# Editing a helical minibinder against ribosomal protein L29

A binder to this site on the 50S ribosomal protein L29 from Karimacvirus must accommodate two kinds of chemistry side by side. Along one helical face, a cluster of lysines gives way to small polar side chains and then to exposed isoleucine and methionine. Covering the nonpolar stretch risks burying polar neighbours without partners.

Target sequence: MNPEEEIRFYENLKRDLPGKERELSQLERSMRGKSGDELKKIRNKATILAMEIGGMKNTMKAIRHKRGLK

Starting binder, 84 residues: MSKAEKILKKVKDLAVKLAKEWIKQEKSPENRKDIKILADFIVDSNQEDPEILQKALDVLKEPPESVNDLMEKLKEALQILDED

All structures and outcomes here are computed, with changes in binding reflecting how a structure prediction model judges each interface.

Initially, binder Asp34, Ile37 and Leu38 gather around target Met51, and Phe41 lies against target Asn44 and Thr47. Binder Lys75 touches target Ile48 and Met51, while binder Asp44 and Asp84 form salt bridges with target Lys40 and Lys41, respectively. Edits are always to the binder, and each mutant is compared with the template, the best design up to that point.

## 1. Ile37Tyr, Phe41Ser and Leu78Ile

In helix 2, Ile37 touches target Met51 and Phe41 covers target Asn44 and Thr47. In helix 4, Leu78 only grazes target Asn44 and Ile48. With these edits, the predicted complex appears far more stable, and the mutant becomes the template.

Tyr37 hydrogen-bonds to target Asn44 and Thr47 and rests against Thr47 and Met51. Ser41 also hydrogen-bonds to Asn44, and Ile78 settles against Asn44 and Ile48. Hydroxyl groups may suit this polar patch better than a phenyl ring, but the edits' contributions cannot be separated here.

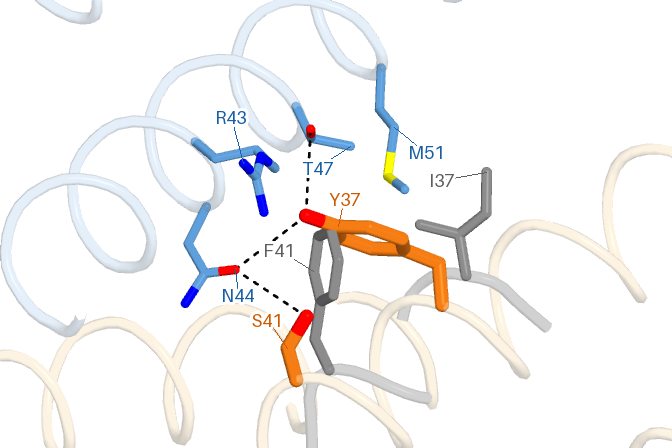
Ile37Tyr and Phe41Ser near target Arg43, Asn44, Thr47 and Met51, with old side chains gray, new ones orange and target residues blue. Only one of the repeated predictions is pictured each time, with dashes for its possible hydrogen bonds; the text counts only contacts that most of the models share.

## 2. Ser41Phe, Asp44Glu and Met71Lys

Ser41 hydrogen-bonds to target Asn44, binder Asp44 makes a backbone hydrogen bond with target Lys40, and Met71 in helix 4 has no lasting target contact. Introducing these edits gives much looser predicted binding.

The model cannot place the mutant reliably, so its contacts are unknown. The returning ring may crowd the interface, although either other edit could contribute.

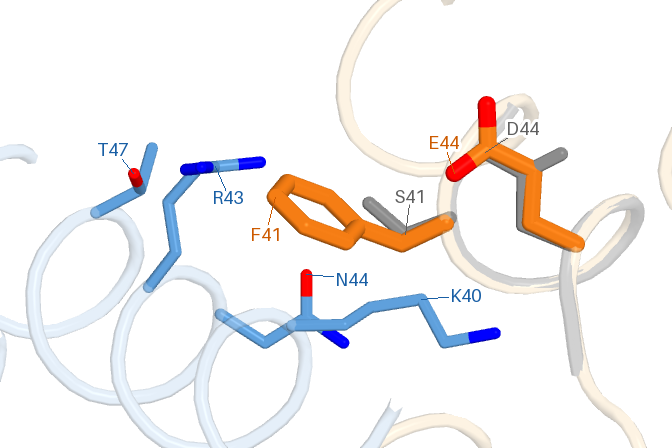
Ser41Phe and Asp44Glu on the template's pose, near target Lys40, Arg43, Asn44 and Thr47.

## 3. Ser41Phe

Here only the serine bonded to target Asn44 is replaced. So edited, the binder is expected to bind far less strongly.

No dependable pose emerges. This edit alone suffices for a loss like the preceding one, plausibly because the ring lacks room beside binder Tyr37 and offers the target's amide no hydrogen bond.

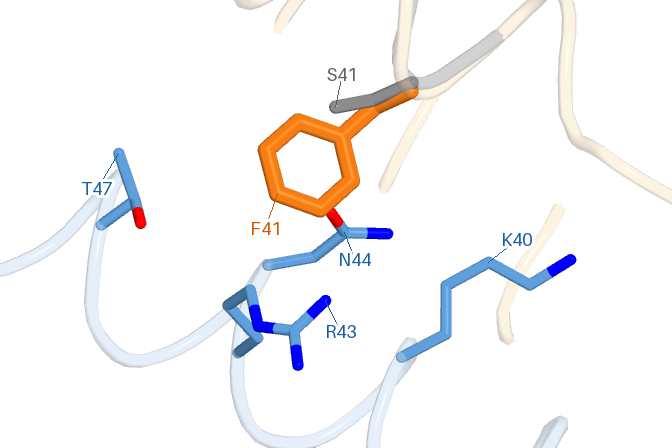
Ser41Phe on the template's pose, near target Lys40, Arg43, Asn44 and Thr47.

## 4. Tyr37Asp, Val59Glu and Asp82Thr

Tyr37 spans target Asn44, Thr47 and Met51, while Val59 in helix 3 makes no regular target contact. Asp82 in helix 4 lies against target Lys41, with a backbone hydrogen bond there and another hydrogen bond to Asn44. Predicted affinity worsens sharply.

The binding geometry becomes uncertain. Possible causes include placing a charge beside nonpolar Met51 and removing one beside Lys41.

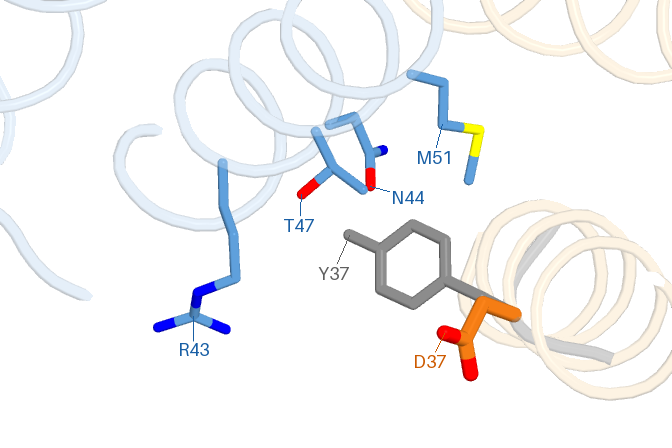
Tyr37Asp on the template's pose, near target Arg43, Asn44, Thr47 and Met51.

## 5. Tyr37Asn, Ser45Lys and Lys75Leu

Tyr37 reaches target Asn44, Thr47 and Met51, loop residue Ser45 brushes target Lys40, and Lys75 in helix 4 leans on target Ile48. Computed affinity following these edits turns out much lower.

The mutant finds no convincing placement. Asparagine offers Met51 little nonpolar surface, and the new lysine may repel target Lys40, but neither effect is isolated.

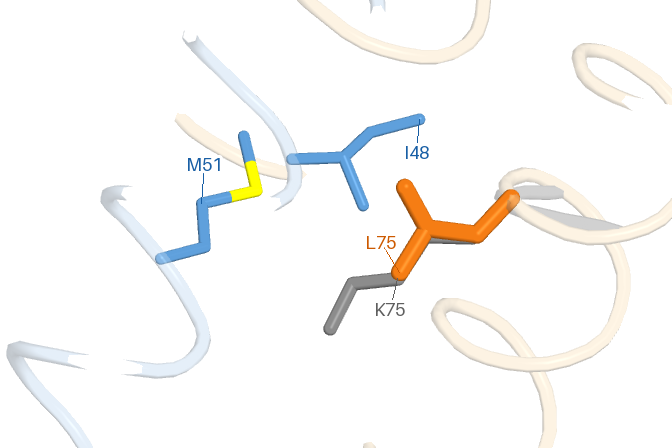
Lys75Leu on the template's pose, near target Ile48 and Met51.

## 6. Asp34Gln, Lys75His and Glu83Leu

Asp34 in helix 2 contacts target Met51, Lys75 contacts target Ile48, and loop residue Glu83 skims target Lys41. The modelled effect is strongly unfavorable for binding.

No reliable interface remains to inspect. Losing two acidic groups may weaken attraction to this basic face, and histidine may fit Ile48 less well than lysine's flexible chain.

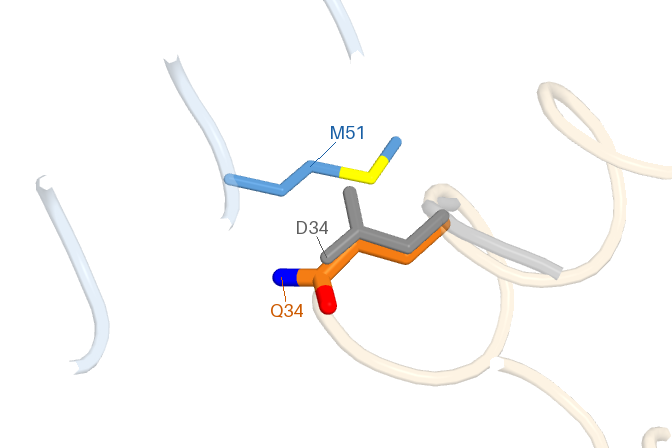
Asp34Gln on the template's pose, near target Met51.

## 7. Ile52Lys

Ile52 in helix 3 has no consistent contact with the target. Carrying lysine here, the predicted complex appears about as stable as before, and the template is retained.

Lys52 also stays clear of the target, which probably explains why the added charge is tolerated.

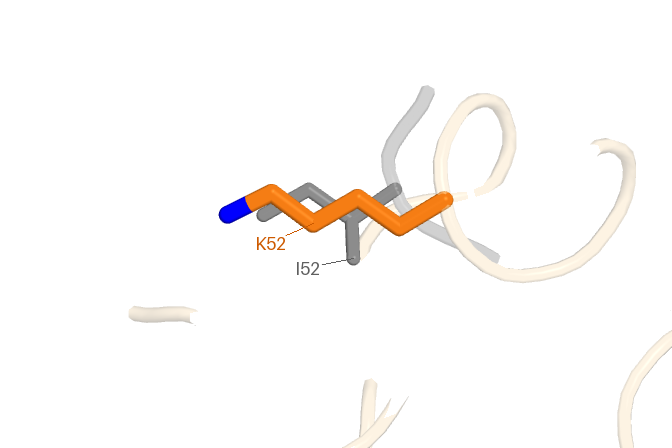
Ile52Lys, with no target residue close enough to be drawn.

## 8. Ile78Leu, Gln79Met and Asp84Asn

Ile78 sits against target Asn44 and Ile48, Gln79 in the same helix scarcely reaches Ile48, and terminal Asp84 forms a salt bridge with target Lys41. Introducing these edits gives tighter predicted binding, and all three enter the template.

Leu78 keeps the Asn44 contact, Met79 now packs against Ile48, and Asn84 holds Lys41 through a hydrogen bond. Binder Asp44 also regains its salt bridge with target Lys40. Methionine is a natural partner for an exposed isoleucine, though the gain can be assigned only to the set.

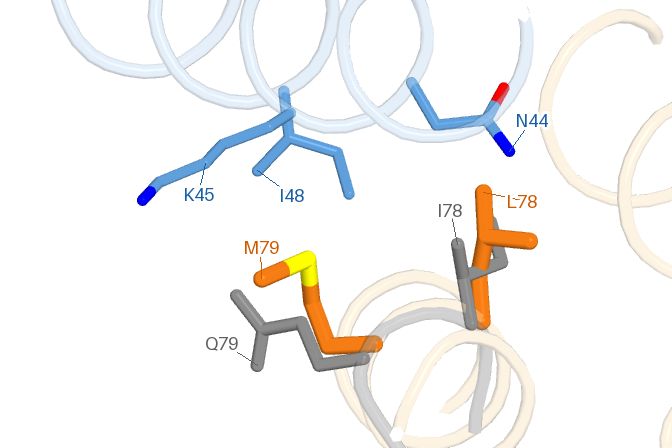
Ile78Leu and Gln79Met near target Asn44, Lys45 and Ile48.

## 9. Ser41Phe

Ser41 still hydrogen-bonds to target Asn44 in the updated template. With phenylalanine in its place, the binder is expected to bind much more weakly.

The pose is again unresolved. The revised helix 4 and terminus apparently cannot compensate for a bulky ring at this position.

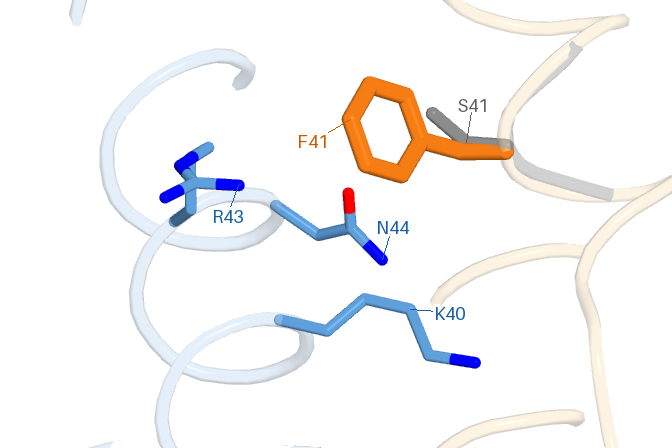
Ser41Phe on the template's pose, near target Lys40, Arg43 and Asn44.

## 10. Tyr37Phe

Tyr37 hydrogen-bonds to target Asn44 and lies over Thr47 and Met51, and the edit removes only its hydroxyl. Predicted affinity is roughly maintained, so the template keeps tyrosine.

Phe37 preserves both packing contacts without the hydrogen bond. That bond therefore seems to add little, perhaps because it merely replaces bonds to water.

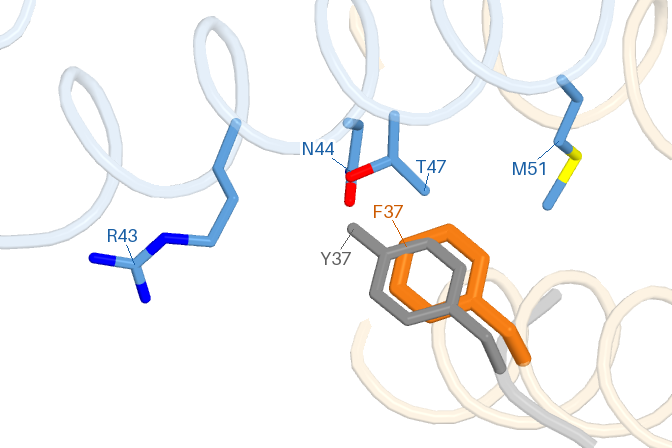
Tyr37Phe near target Arg43, Asn44, Thr47 and Met51.

## 11. Asp34Trp, Asn46Tyr and Asp82Trp

Asp34 touches target Met51, loop residue Asn46 lightly touches target Asp37, and Asp82 engages target Lys41 and Asn44. Computed affinity after these edits turns out far lower.

The model settles on no trustworthy arrangement. Three large aromatics may overfill spaces suited to short polar residues, while also removing two negative charges.

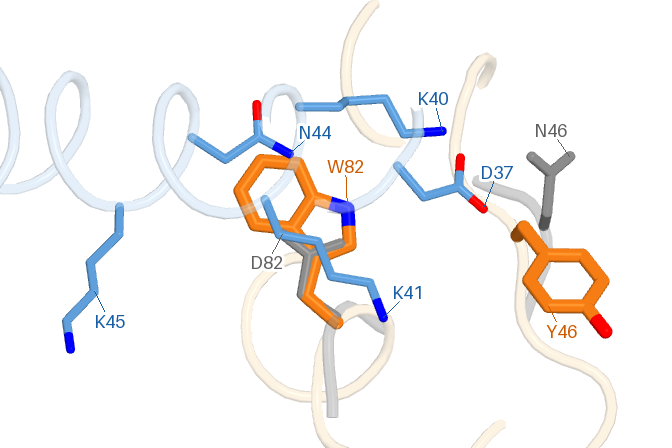
Asp82Trp and Asn46Tyr on the template's pose, near target Asp37, Lys40, Lys41, Asn44 and Lys45.

## 12. Tyr37Ile

This edit restores the starting residue where tyrosine contacts target Asn44, Thr47 and Met51. The modelled effect is favorable for binding, and Ile37 is carried forward.

Isoleucine touches only Met51, so the contacts alone do not explain the gain. A compact aliphatic group may let the helices seat more comfortably. The result also suggests that tyrosine was not what improved the first mutant.

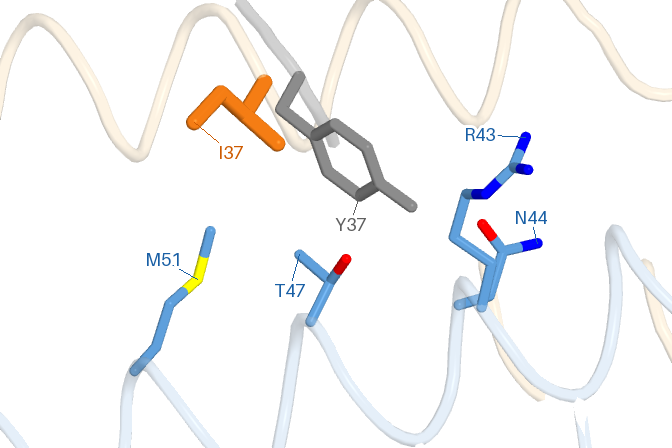
Tyr37Ile near target Arg43, Asn44, Thr47 and Met51.

## 13. Leu38Ile, Leu78Gly and Met79Phe

Leu38 in helix 2 meets target Met51, Leu78 meets target Asn44, and Met79 now lies across target Lys45 and Ile48. Carrying these edits, the predicted complex appears far less stable.

No firm pose is obtained. Glycine removes a packing side chain and may loosen helix 4, while the other replacements could fit their nonpolar partners poorly.

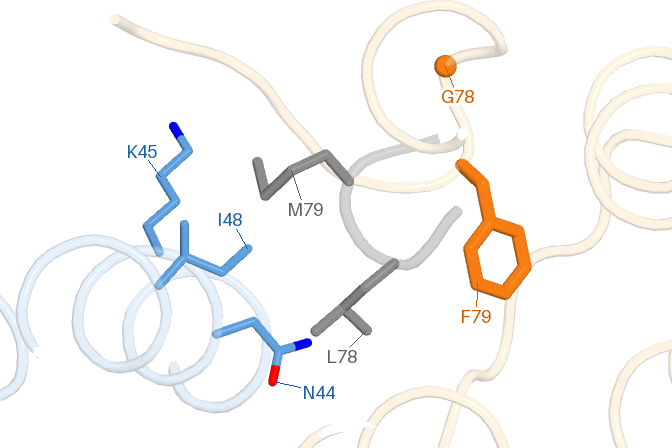
Met79Phe and Leu78Gly on the template's pose, near target Asn44, Lys45 and Ile48.

## 14. Asp34Val

Asp34 lies against the nonpolar side chain of target Met51. Introducing valine gives much looser predicted binding.

The mutant cannot be docked with confidence, and the old contact does not explain why. Aspartate may supply useful charge or support the local helix structure. This isolated loss raises the possibility that replacing it also hurt mutants 6 and 11.

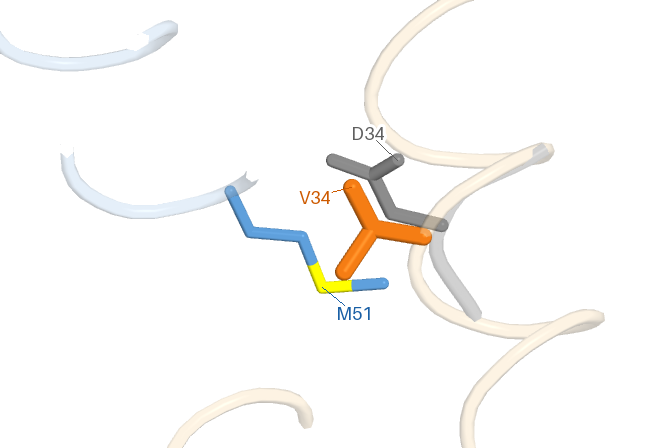
Asp34Val on the template's pose, near target Met51.

## 15. Asp44Gln, Met79Gln and Asp82Tyr

Binder Asp44 holds target Lys40 through a salt bridge, a backbone hydrogen bond and packing. Met79 covers target Lys45 and Ile48, and Asp82 engages target Lys41 and Asn44. So edited, the binder is expected to bind far less strongly.

Its placement is indeterminate. Removing two carboxylates from the lysine cluster is a plausible cause, compounded by reduced nonpolar cover for Ile48.

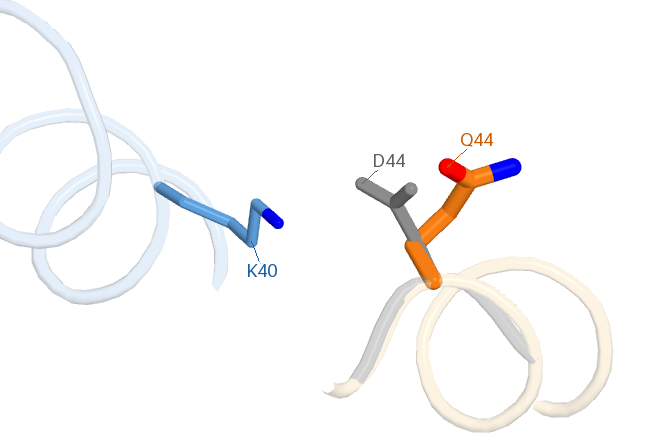
Asp44Gln on the template's pose, near target Lys40.

## 16. Ser41Asp

In the current template, Ser41 makes only glancing contact with target Asn44. With aspartate here, predicted affinity worsens greatly.

No credible pose results. Since phenylalanine also fares poorly and serine's hydrogen bond has faded, serine's advantage may be that it is small and neutral. A carboxylate could be costly to bury here.

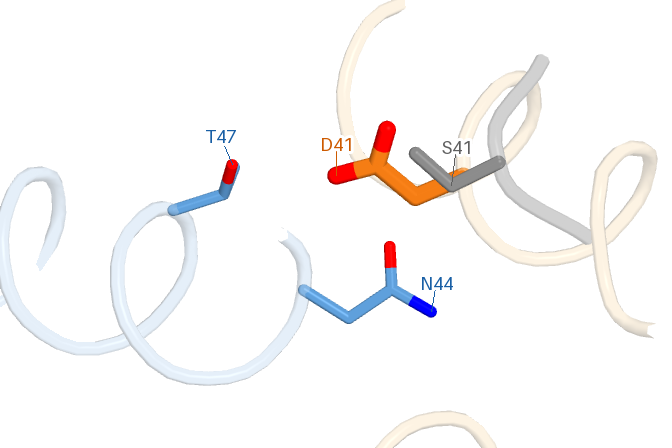
Ser41Asp near target Asn44 and Thr47.

## 17. Asp34His, Leu78Ile and Asp82Glu

Asp34 contacts target Met51, Leu78 contacts target Asn44, and Asp82 hydrogen-bonds to target Lys41 and Asn44. Computed affinity following these edits turns out much lower.

The interface is left undefined. Ile78 was accommodated earlier, so suspicion falls more on losing Asp34 or lengthening the acid at position 82, though neither is separated here.

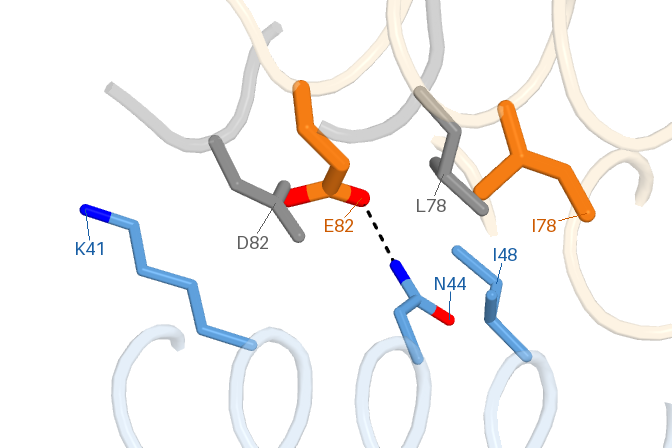
Asp82Glu and Leu78Ile near target Lys41, Asn44 and Ile48.

## The resulting design

The best design overall is mutant 12: MSKAEKILKKVKDLAVKLAKEWIKQEKSPENRKDIKILADSIVDSNQEDPEILQKALDVLKEPPESVNDLMEKLKEALMILDEN

It differs from the start by Phe41Ser, Gln79Met and Asp84Asn, and is predicted to bind far better, with a confidently modelled interface.

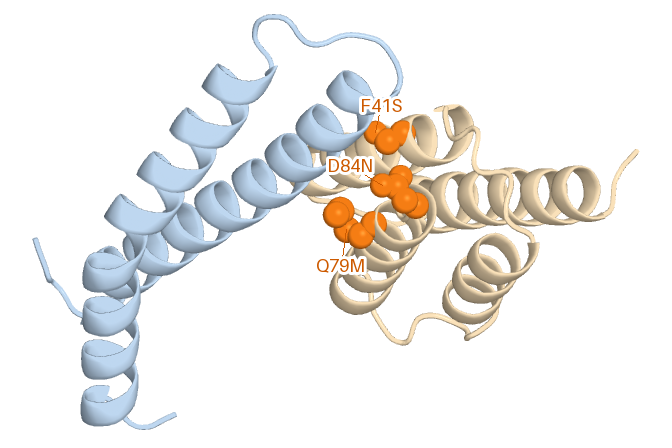
The final complex, with the target pale blue, the binder pale orange and side chains that differ from the start as orange spheres.

## What the target wants from a binder

The predictions favor aliphatic packing over the target's nonpolar stretch. Binder Ile37 and Leu38 cover target Met51, the chain of Lys75 spans Met51 and Ile48, and Met79 covers Ile48 and Lys45, with Leu78 alongside against Asn44. At binder position 37, isoleucine is preferred to tyrosine, whose hydroxyl appears dispensable.

Around the charged end, the models favor short acidic or amide side chains. Binder Asp44 pairs with target Lys40, Asp82 with Lys41 and Asn44, and Asn84 with Lys41. Binder Asn46 and Glu30 add hydrogen bonds to target Asp37 and Asn58, respectively. Every mutant replacing binder Asp44 or Asp82 fares much worse, although always alongside other edits.

The clearest preferences come from single edits: a small, neutral serine at binder position 41, and aspartate over valine at position 34. The predictions argue against bulk or negative charge at 41, and against assuming that any residue beside target Met51 benefits from becoming hydrophobic.